The target was a FimD/PapC C-terminal domain-containing protein from Enterobacteriaceae: MADFNTRVGRRVLMTLLYRGLPVPFGAEAKLKEGGSGIVGDDGQVYLTGVPEEGEISVAWSGAKQCTVHYHLAEQPEGASIIMQEEECH

The starting design was a helical minibinder of 71 residues: MNEFDEVLEVIKAMGPGSEKARNMALILPLQMIMEGYSREEVEEMMRKLRDVLTPDQMRKLEEKIDEFYNR

Here is the predicted structure of the unmutated complex.
């Protein structure tokens, strides 16, 4: 039911799109659960401890922000990093 | 080996000419900054990625490091 194990969660390389365009370099993506990452090039951010589904808050320049509602796709057995594209609204 | 070393191995397996490898190589030091690694640790990772990162990416990382650690 509730997962509170500190080892729960996936490693995910997300590509974040805002209005069809990559979120810019330097934006901060924050999981509701407290993890965070900084967006690199092409909207890509690496996040760890990512639950199977949830919400990510994304902000840049301090004034623009959007939210991702995601559900992690099933991955082949043995995959260590999930790679997934998400719309940020 | 920590999770950043695992990601480094993934990057190296893709090869230095891969745009995906370059994009991941840019993200790795940025994530280390967010997780509270020291400047020296972040710069050591950047040195390991030197053959993958472009000069522009190196400059952006150096600017972000200066911004974060010297503020």
């Amino acid at each position: 039911m509730a997962d509170f194990n500190t080892r729960v969660g996936r490693r995910v390389l997300m590509t974040l799109l805002y209005r069809g365009l990559p979120v810019p370099f330097g934006a901060e993506a924050k999981l509701k659960e407290g993890g965070s990452g900084i967006v690199g090039d092409d909207g890509q951010v690496y996040l760890t401890g990512v639950p199977e589904e949830g919400e990510i808050s994304v902000a840049w320049s301090g004034a623009k922000q959007c939210t991702v509602h995601y559900h992690l796709a099933e991955q082949p057995e043995g995959a260590s990093i999930i790679m997934q594209e998400e719309e940020c609204h | 080996m920590n999770e950043f070393d695992e990601v480094l191995e993934v990057i190296k397996a893709m090869g230095p000419g891969s745009e995906k490898a370059r994009n991941m190589a840019l993200i790795l030091p940025l994530q280390m900054i967010m997780e509270g690694y020291s400047r020296e640790e972040v710069e050591e990772m950047m040195r390991k990625l030197r053959d993958v990162l472009t000069p522009d990416q190196m400059r952006k990382l150096e600017e972000k490091i200066d911004e974060f650690y010297n503020r």

The site lay across the target's strands and neighboring loops. It offered hydrophobic surface at F25, I38, Y46 and M83, an acidic patch at D41 and D42, and a positive charge at R11. The binder's helix 2 covered much of it with L26, I27, L30 and M34. From helix 1, binder E6 paired with target R11, while helix 4 brought Q57 and K60 to target D41, and K64 to target I38.

All structures and outcomes here were computed, and none was measured in a lab. Each trial made one or more swaps in the baseline, meaning the best binder up to that point.

Trial 1 was K20L+M34D, which on this prediction would make binding stronger. Leucine kept the lysine's contact with target M83, plausibly a better match for that greasy side chain. At binder position 34, methionine had rested against target G37 and I38. Aspartate stayed against I38 and hydrogen-bonded to target S36, despite the like charge of target E28 nearby. Binder E3 also gained a hydrogen bond to target Y46. Neither swap could be credited alone, and both entered the baseline.

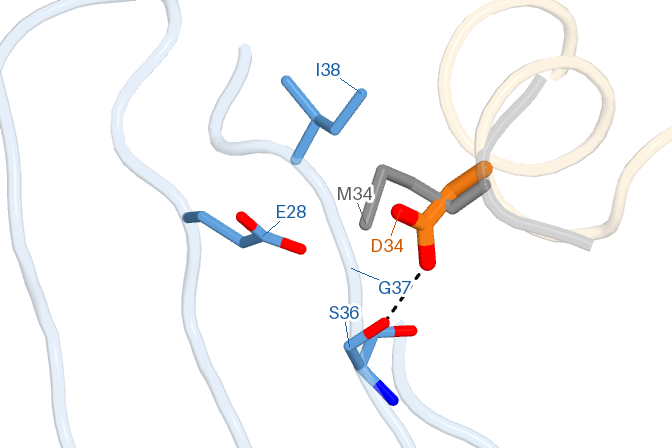
M34D beside target E28, S36, G37 and I38, with the old side chain in gray, the new one in orange and target residues in blue. Here and below, any dashes link polar atoms that lie close in one sampled model; the discussion ignores those that don't recur across predictions.

Given L20R+Q31L, the trial 2 variant was expected to fall far short of the baseline. Arginine still touched target M83, and L31 still touched target Y46, but the glutamine's hydrogen bond to the backbone of target S36 was gone. So was the bond from binder E3 to Y46. New contacts from binder V7, V10 and M14 did not make up the difference. Either the missing hydrogen bonds or the return of a charge beside M83 could have been responsible.

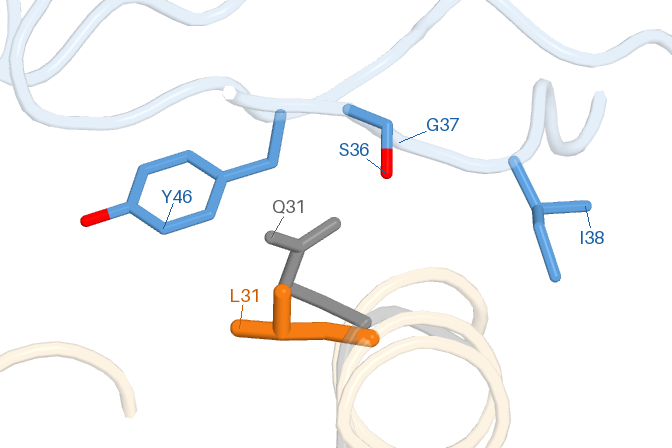
Q31L with target S36, G37, I38 and Y46.

Taken on its own, I27N in trial 3 appeared to disfavor predicted binding heavily. The isoleucine had sat against target Q44 and Y46 in the middle of the interface. The variant could not be placed reliably on the target, so its contacts were unknown. A likely explanation was that a small polar amide, which is costly to strip of water, made a poor substitute for hydrocarbon here.

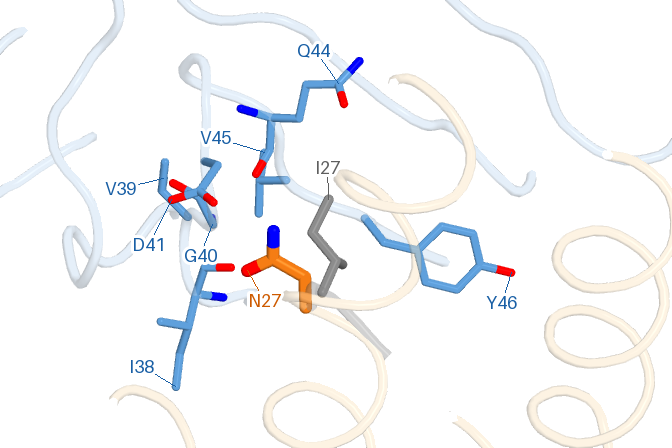
I27N, laid onto the earlier design's pose, with target I38, V39, G40, D41, Q44, V45 and Y46.

Were the binder to take on E19D, as in trial 4, the modelled result would be essentially no change in binding. The glutamate had been close to another acid, target D42, and the shorter aspartate made no lasting contact with the target. Drawing the negative charge back seemed to buy little, and the baseline kept E19.

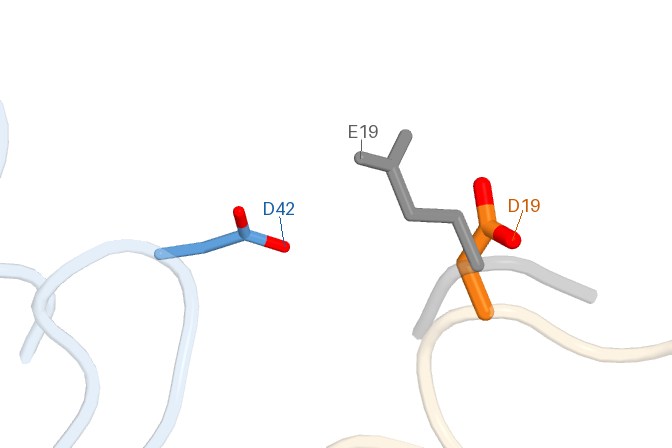
E19D with target D42.

Trial 5 tried D34T, which was predicted to leave binding about the same. Threonine gave up the hydrogen bond to target S36, escaped the like charge of target E28, and settled against target G37 and I38. The loss and the relief may have cancelled out. The binder retained D34.

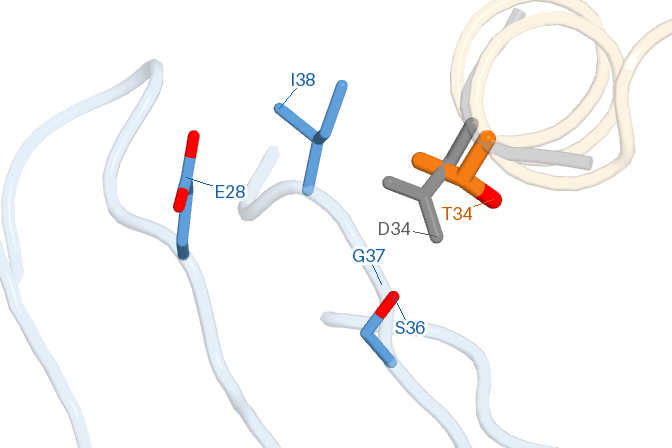
D34T with target E28, S36, G37 and I38.

With I27L, the trial 6 variant was expected to surpass the baseline. Leucine held the contacts with target Q44 and Y46 and reached V45 too, while binder E3 came to rest against target T48. The two side chains are equal in size and similarly hydrophobic, but leucine branches farther from the backbone and sits more comfortably in a helix, so the gain probably came from shape. L27 was carried forward.

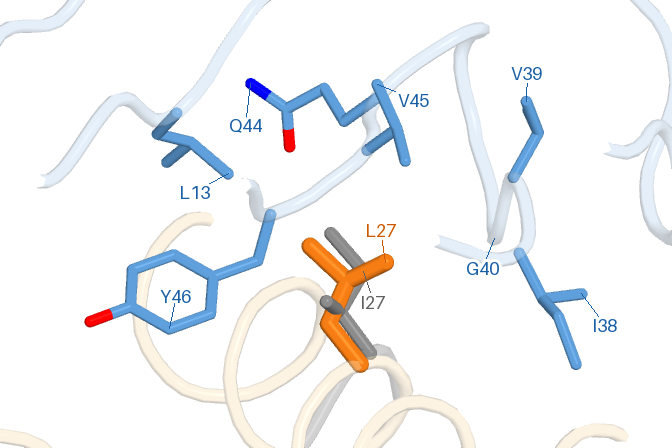
I27L among target L13, I38, V39, G40, Q44, V45 and Y46.

By itself, I33F in trial 7 appeared to work against binding in the prediction. Isoleucine had only grazed target I38, and phenylalanine leaned on it fully. However, binder K64 lost its own contact with I38, binder D34 no longer nestled against target S36, and binder E3 lost its hydrogen bond to target Y46. The ring seemed to win its place by disturbing its neighbors, and it was not kept.

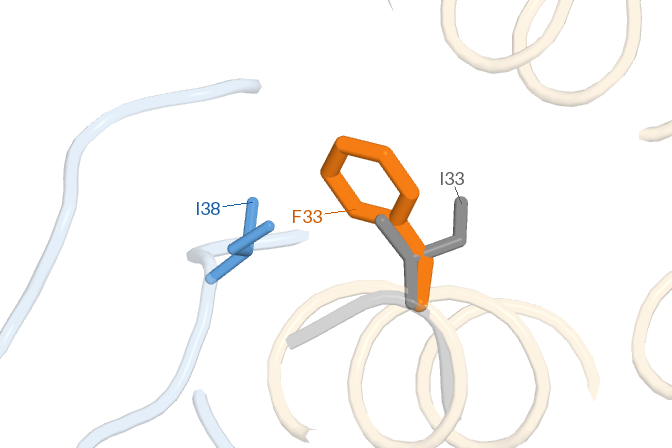
I33F with target I38.

Trial 8 introduced K64R, and the computed result was a large loss of binding. Lysine had lain against target I38, whereas arginine only brushed it, and binder D34 again eased away from target S36. Both side chains are positive, so charge alone could not explain this. Lysine's run of methylene groups may have covered I38 in a way that arginine, with its broad polar tip, did not.

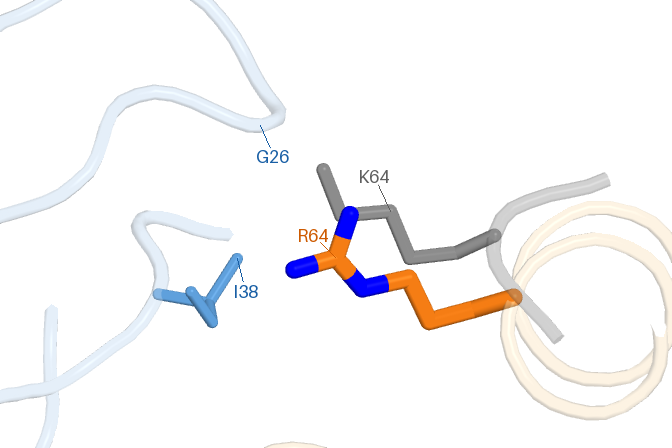
K64R with target G26 and I38.

In trial 9, L26R+D34L was predicted to make binding much weaker. Binder L26 had covered target F25, G40 and D41, and arginine kept only D41. Leucine at position 34 lay along target S36, G37 and I38 but could not hydrogen-bond to the serine. The bonds from binder Q57 to target D41 and from binder E3 to target Y46 also vanished, although binder M24 gained contacts with target Y46 and I81. Uncovering F25 was a plausible cost, but the trial could not separate the two swaps.

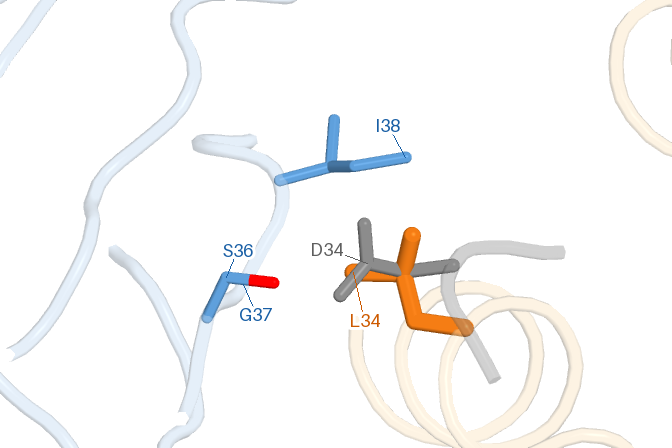
D34L with target S36, G37 and I38.

Given V7L, the trial 10 variant was expected to bind better than the baseline. This helix 1 position touched target Y46 before and after, and the only other change was that binder E3 left target T48. The contacts did not explain the gain, though the longer leucine may have fitted the tyrosine ring more snugly or steadied its own helix. L7 joined the baseline.

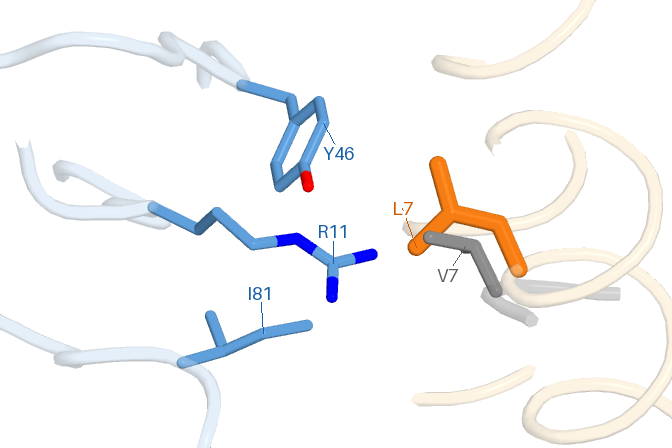
V7L with target R11, Y46 and I81.

K60S, alone in trial 11, appeared to cut predicted binding sharply. From helix 4, the lysine had done two jobs, lying against target F25 and forming a salt bridge with target D41. Serine still touched F25, but the bridge disappeared, as did the hydrogen bond from binder N23 to target D42. This suggested that the acidic patch needed a partner with both reach and positive charge.

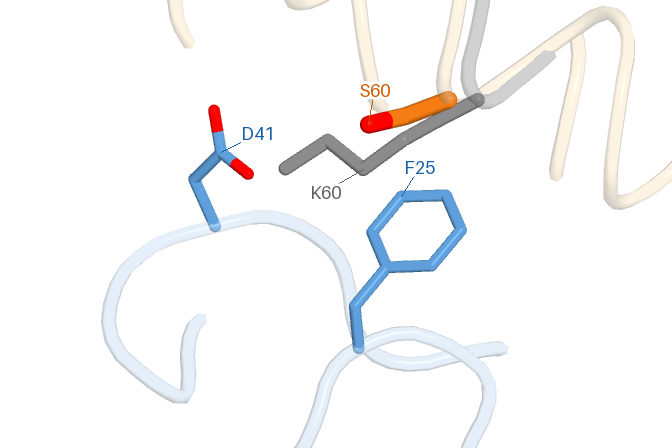
K60S with target F25 and D41.

Had the binder adopted K64H from trial 12, the modelled result would have been a steep drop in binding. Histidine kept the contact with target I38 and added target F25, and binder M24 reached target Y46. Yet hydrogen bonds to the acidic patch broke, from binder N23 to D42 and from binder Q57 to D41. Those losses may have outweighed the extra contact, or the polar ring may have suited this hydrophobic spot poorly.

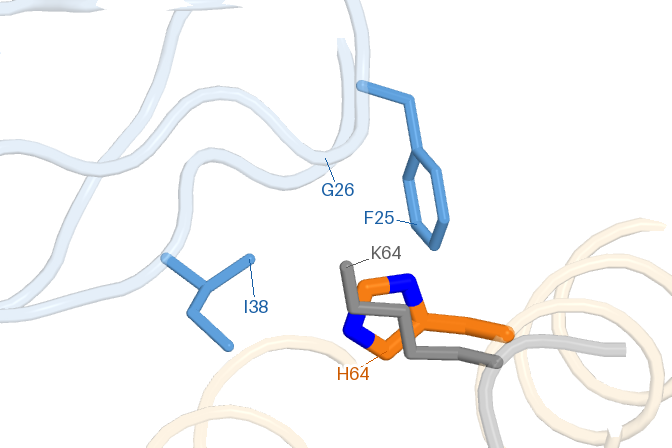
K64H with target F25, G26 and I38.

Trial 13 combined L26R+L27F, which on this prediction would make binding far weaker. Together the leucines had covered target F25, G40, D41, Q44, V45 and Y46. No trustworthy arrangement of the new complex emerged, so there were no contacts to compare. A charge and a bulky ring may have been too much for the center of the interface. L26R had now featured in two heavy losses, though never alone.

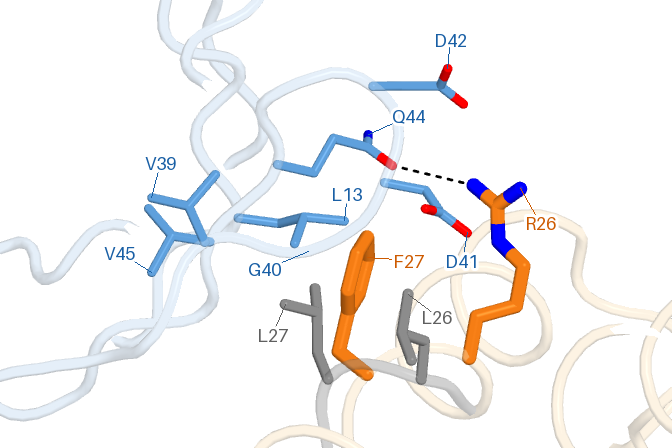
L26R+L27F with target L13, V39, G40, D41, D42, Q44 and V45.

With L7K+E19R, the trial 14 variant was expected to roughly equal the baseline. Lysine preserved the leucine's contact with target Y46, while arginine replaced the like-charge encounter at target D42 with a salt bridge. Either both swaps mattered little or one offset the other. The pair was not carried forward.

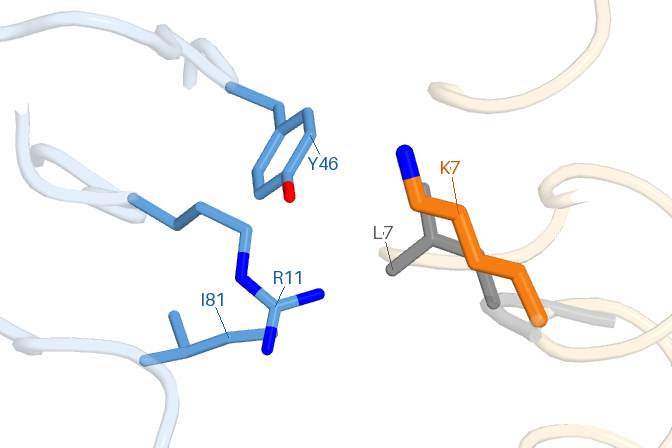
L7K with target R11, Y46 and I81.

Taken on its own in trial 15, E19R appeared to favor predicted binding. The salt bridge with target D42 formed again, and R19 entered the baseline. Since shortening the acid had done little, the benefit seemed to come from supplying an opposite charge. The result also implied that L7K had cancelled this gain in the previous trial, perhaps because a charged side chain was a poorer neighbor for target Y46.

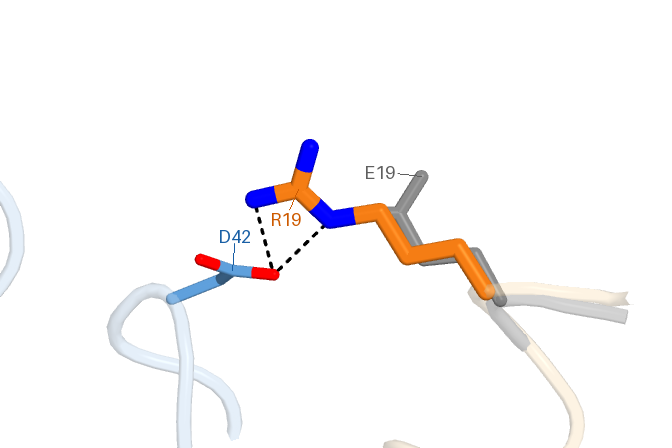
E19R with target D42.

Trial 16 made V10M+M24L, and the computed result was no real change in binding. Methionine reached target I81, where valine had made no consistent contact. At binder position 24, leucine rested on target L13, where methionine had only skimmed L13 and I81. Closer contact along this edge brought no evident net benefit, and the baseline stood.

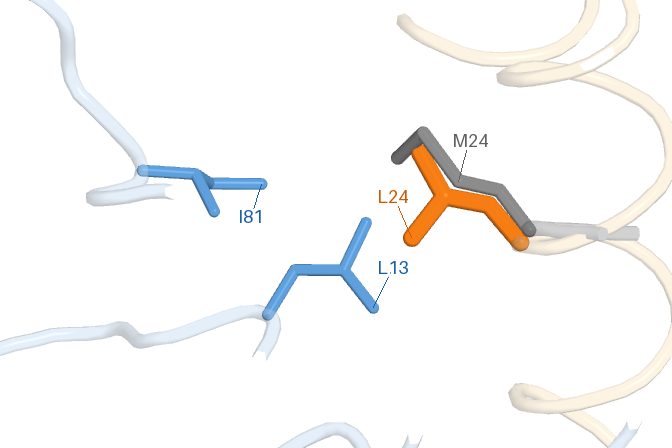
M24L with target L13 and I81.

In trial 17, K64F was predicted to leave binding much as it was. Phenylalanine kept the contact with target I38 and extended to target F25 and G26. The charge at position 64 thus looked dispensable. Read alongside arginine and histidine, this suggested that what counted was nonpolar surface against I38, from either a lysine's stem or a phenyl ring. The baseline kept K64.

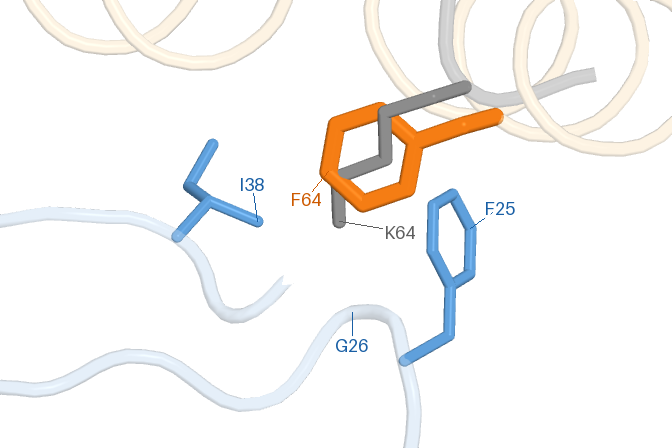
K64F with target F25, G26 and I38.

Given D5E, the trial 18 variant was expected to be about level with the baseline. Neither acid at this helix 1 position held a contact with the target, so an extra methylene presumably had little to act on. D5 stayed.

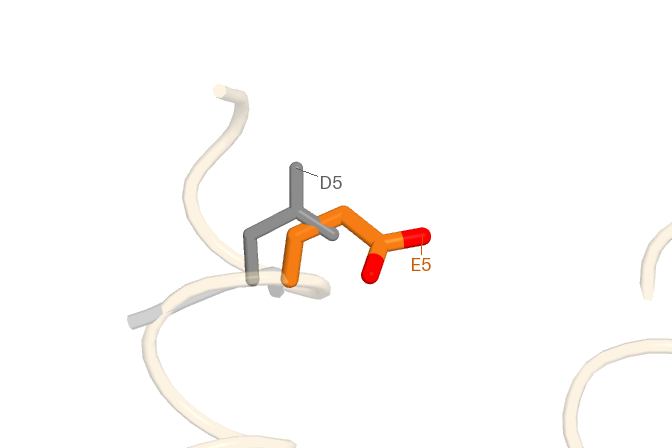
D5E, with no target residue near enough to be drawn.

L30Y, by itself in trial 19, appeared to weaken modelled binding severely. The leucine had lain against both target F25 and I38. The variant's position on the target was too uncertain to read contacts from, but a larger, rigid ring tipped with a hydroxyl may not have fitted that hydrophobic space. The binder kept L30.

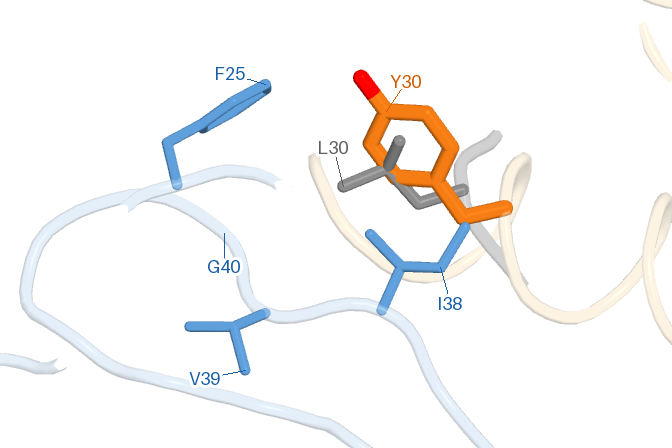
L30Y with target F25, I38, V39 and G40.

The best design overall was the one from trial 15, carrying V7L+E19R+K20L+I27L+M34D. It had a confidently modelled interface and was predicted to bind far better than the start.

Its sequence was: MNEFDELLEVIKAMGPGSRLARNMALLLPLQMIDEGYSREEVEEMMRKLRDVLTPDQMRKLEEKIDEFYNR

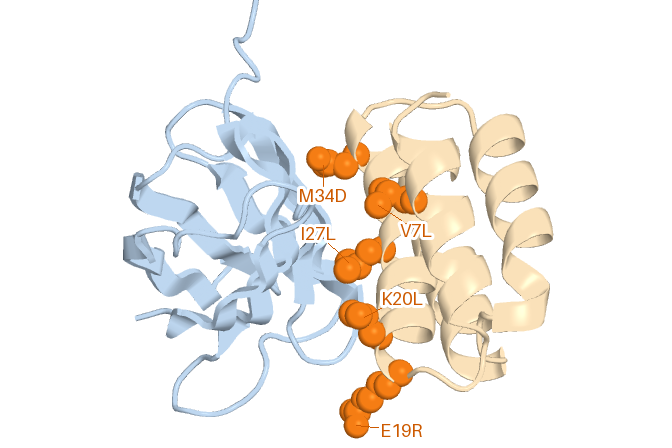
The whole final complex, with the target in pale blue, the binder in pale orange and the side chains that differ from the start as orange spheres.

For this target, the predictions favored a center of medium-sized hydrophobic side chains: binder L27 against target Q44, V45 and Y46, L30 against target F25 and I38, and probably L26 over target F25 and G40. Binder L7 extended that surface at target Y46. Leucine at binder position 20 beside target M83 and aspartate at 34 beside target S36 were favored as a pair, with threonine about as good at 34.

Around that center, the predictions favored positive partners for the target's acids, with binder R19 at D42 and K60 at D41, accompanied by hydrogen bonds from binder N23 and Q57. Binder E3 and E6 paired with target R11, though neither was tested. Position 64 did best with lysine or phenylalanine against target I38.

The changes to avoid, on these predictions, were a small polar residue at binder position 27 or 60, a bulky aromatic at 30 or 33, lysine at 7, and arginine or histidine at 64. L26R, L20R, Q31L, L27F and D34L were suspect too, although each was tried only in combination. Extra contact was not enough in itself, particularly when existing hydrogen bonds were lost along the way.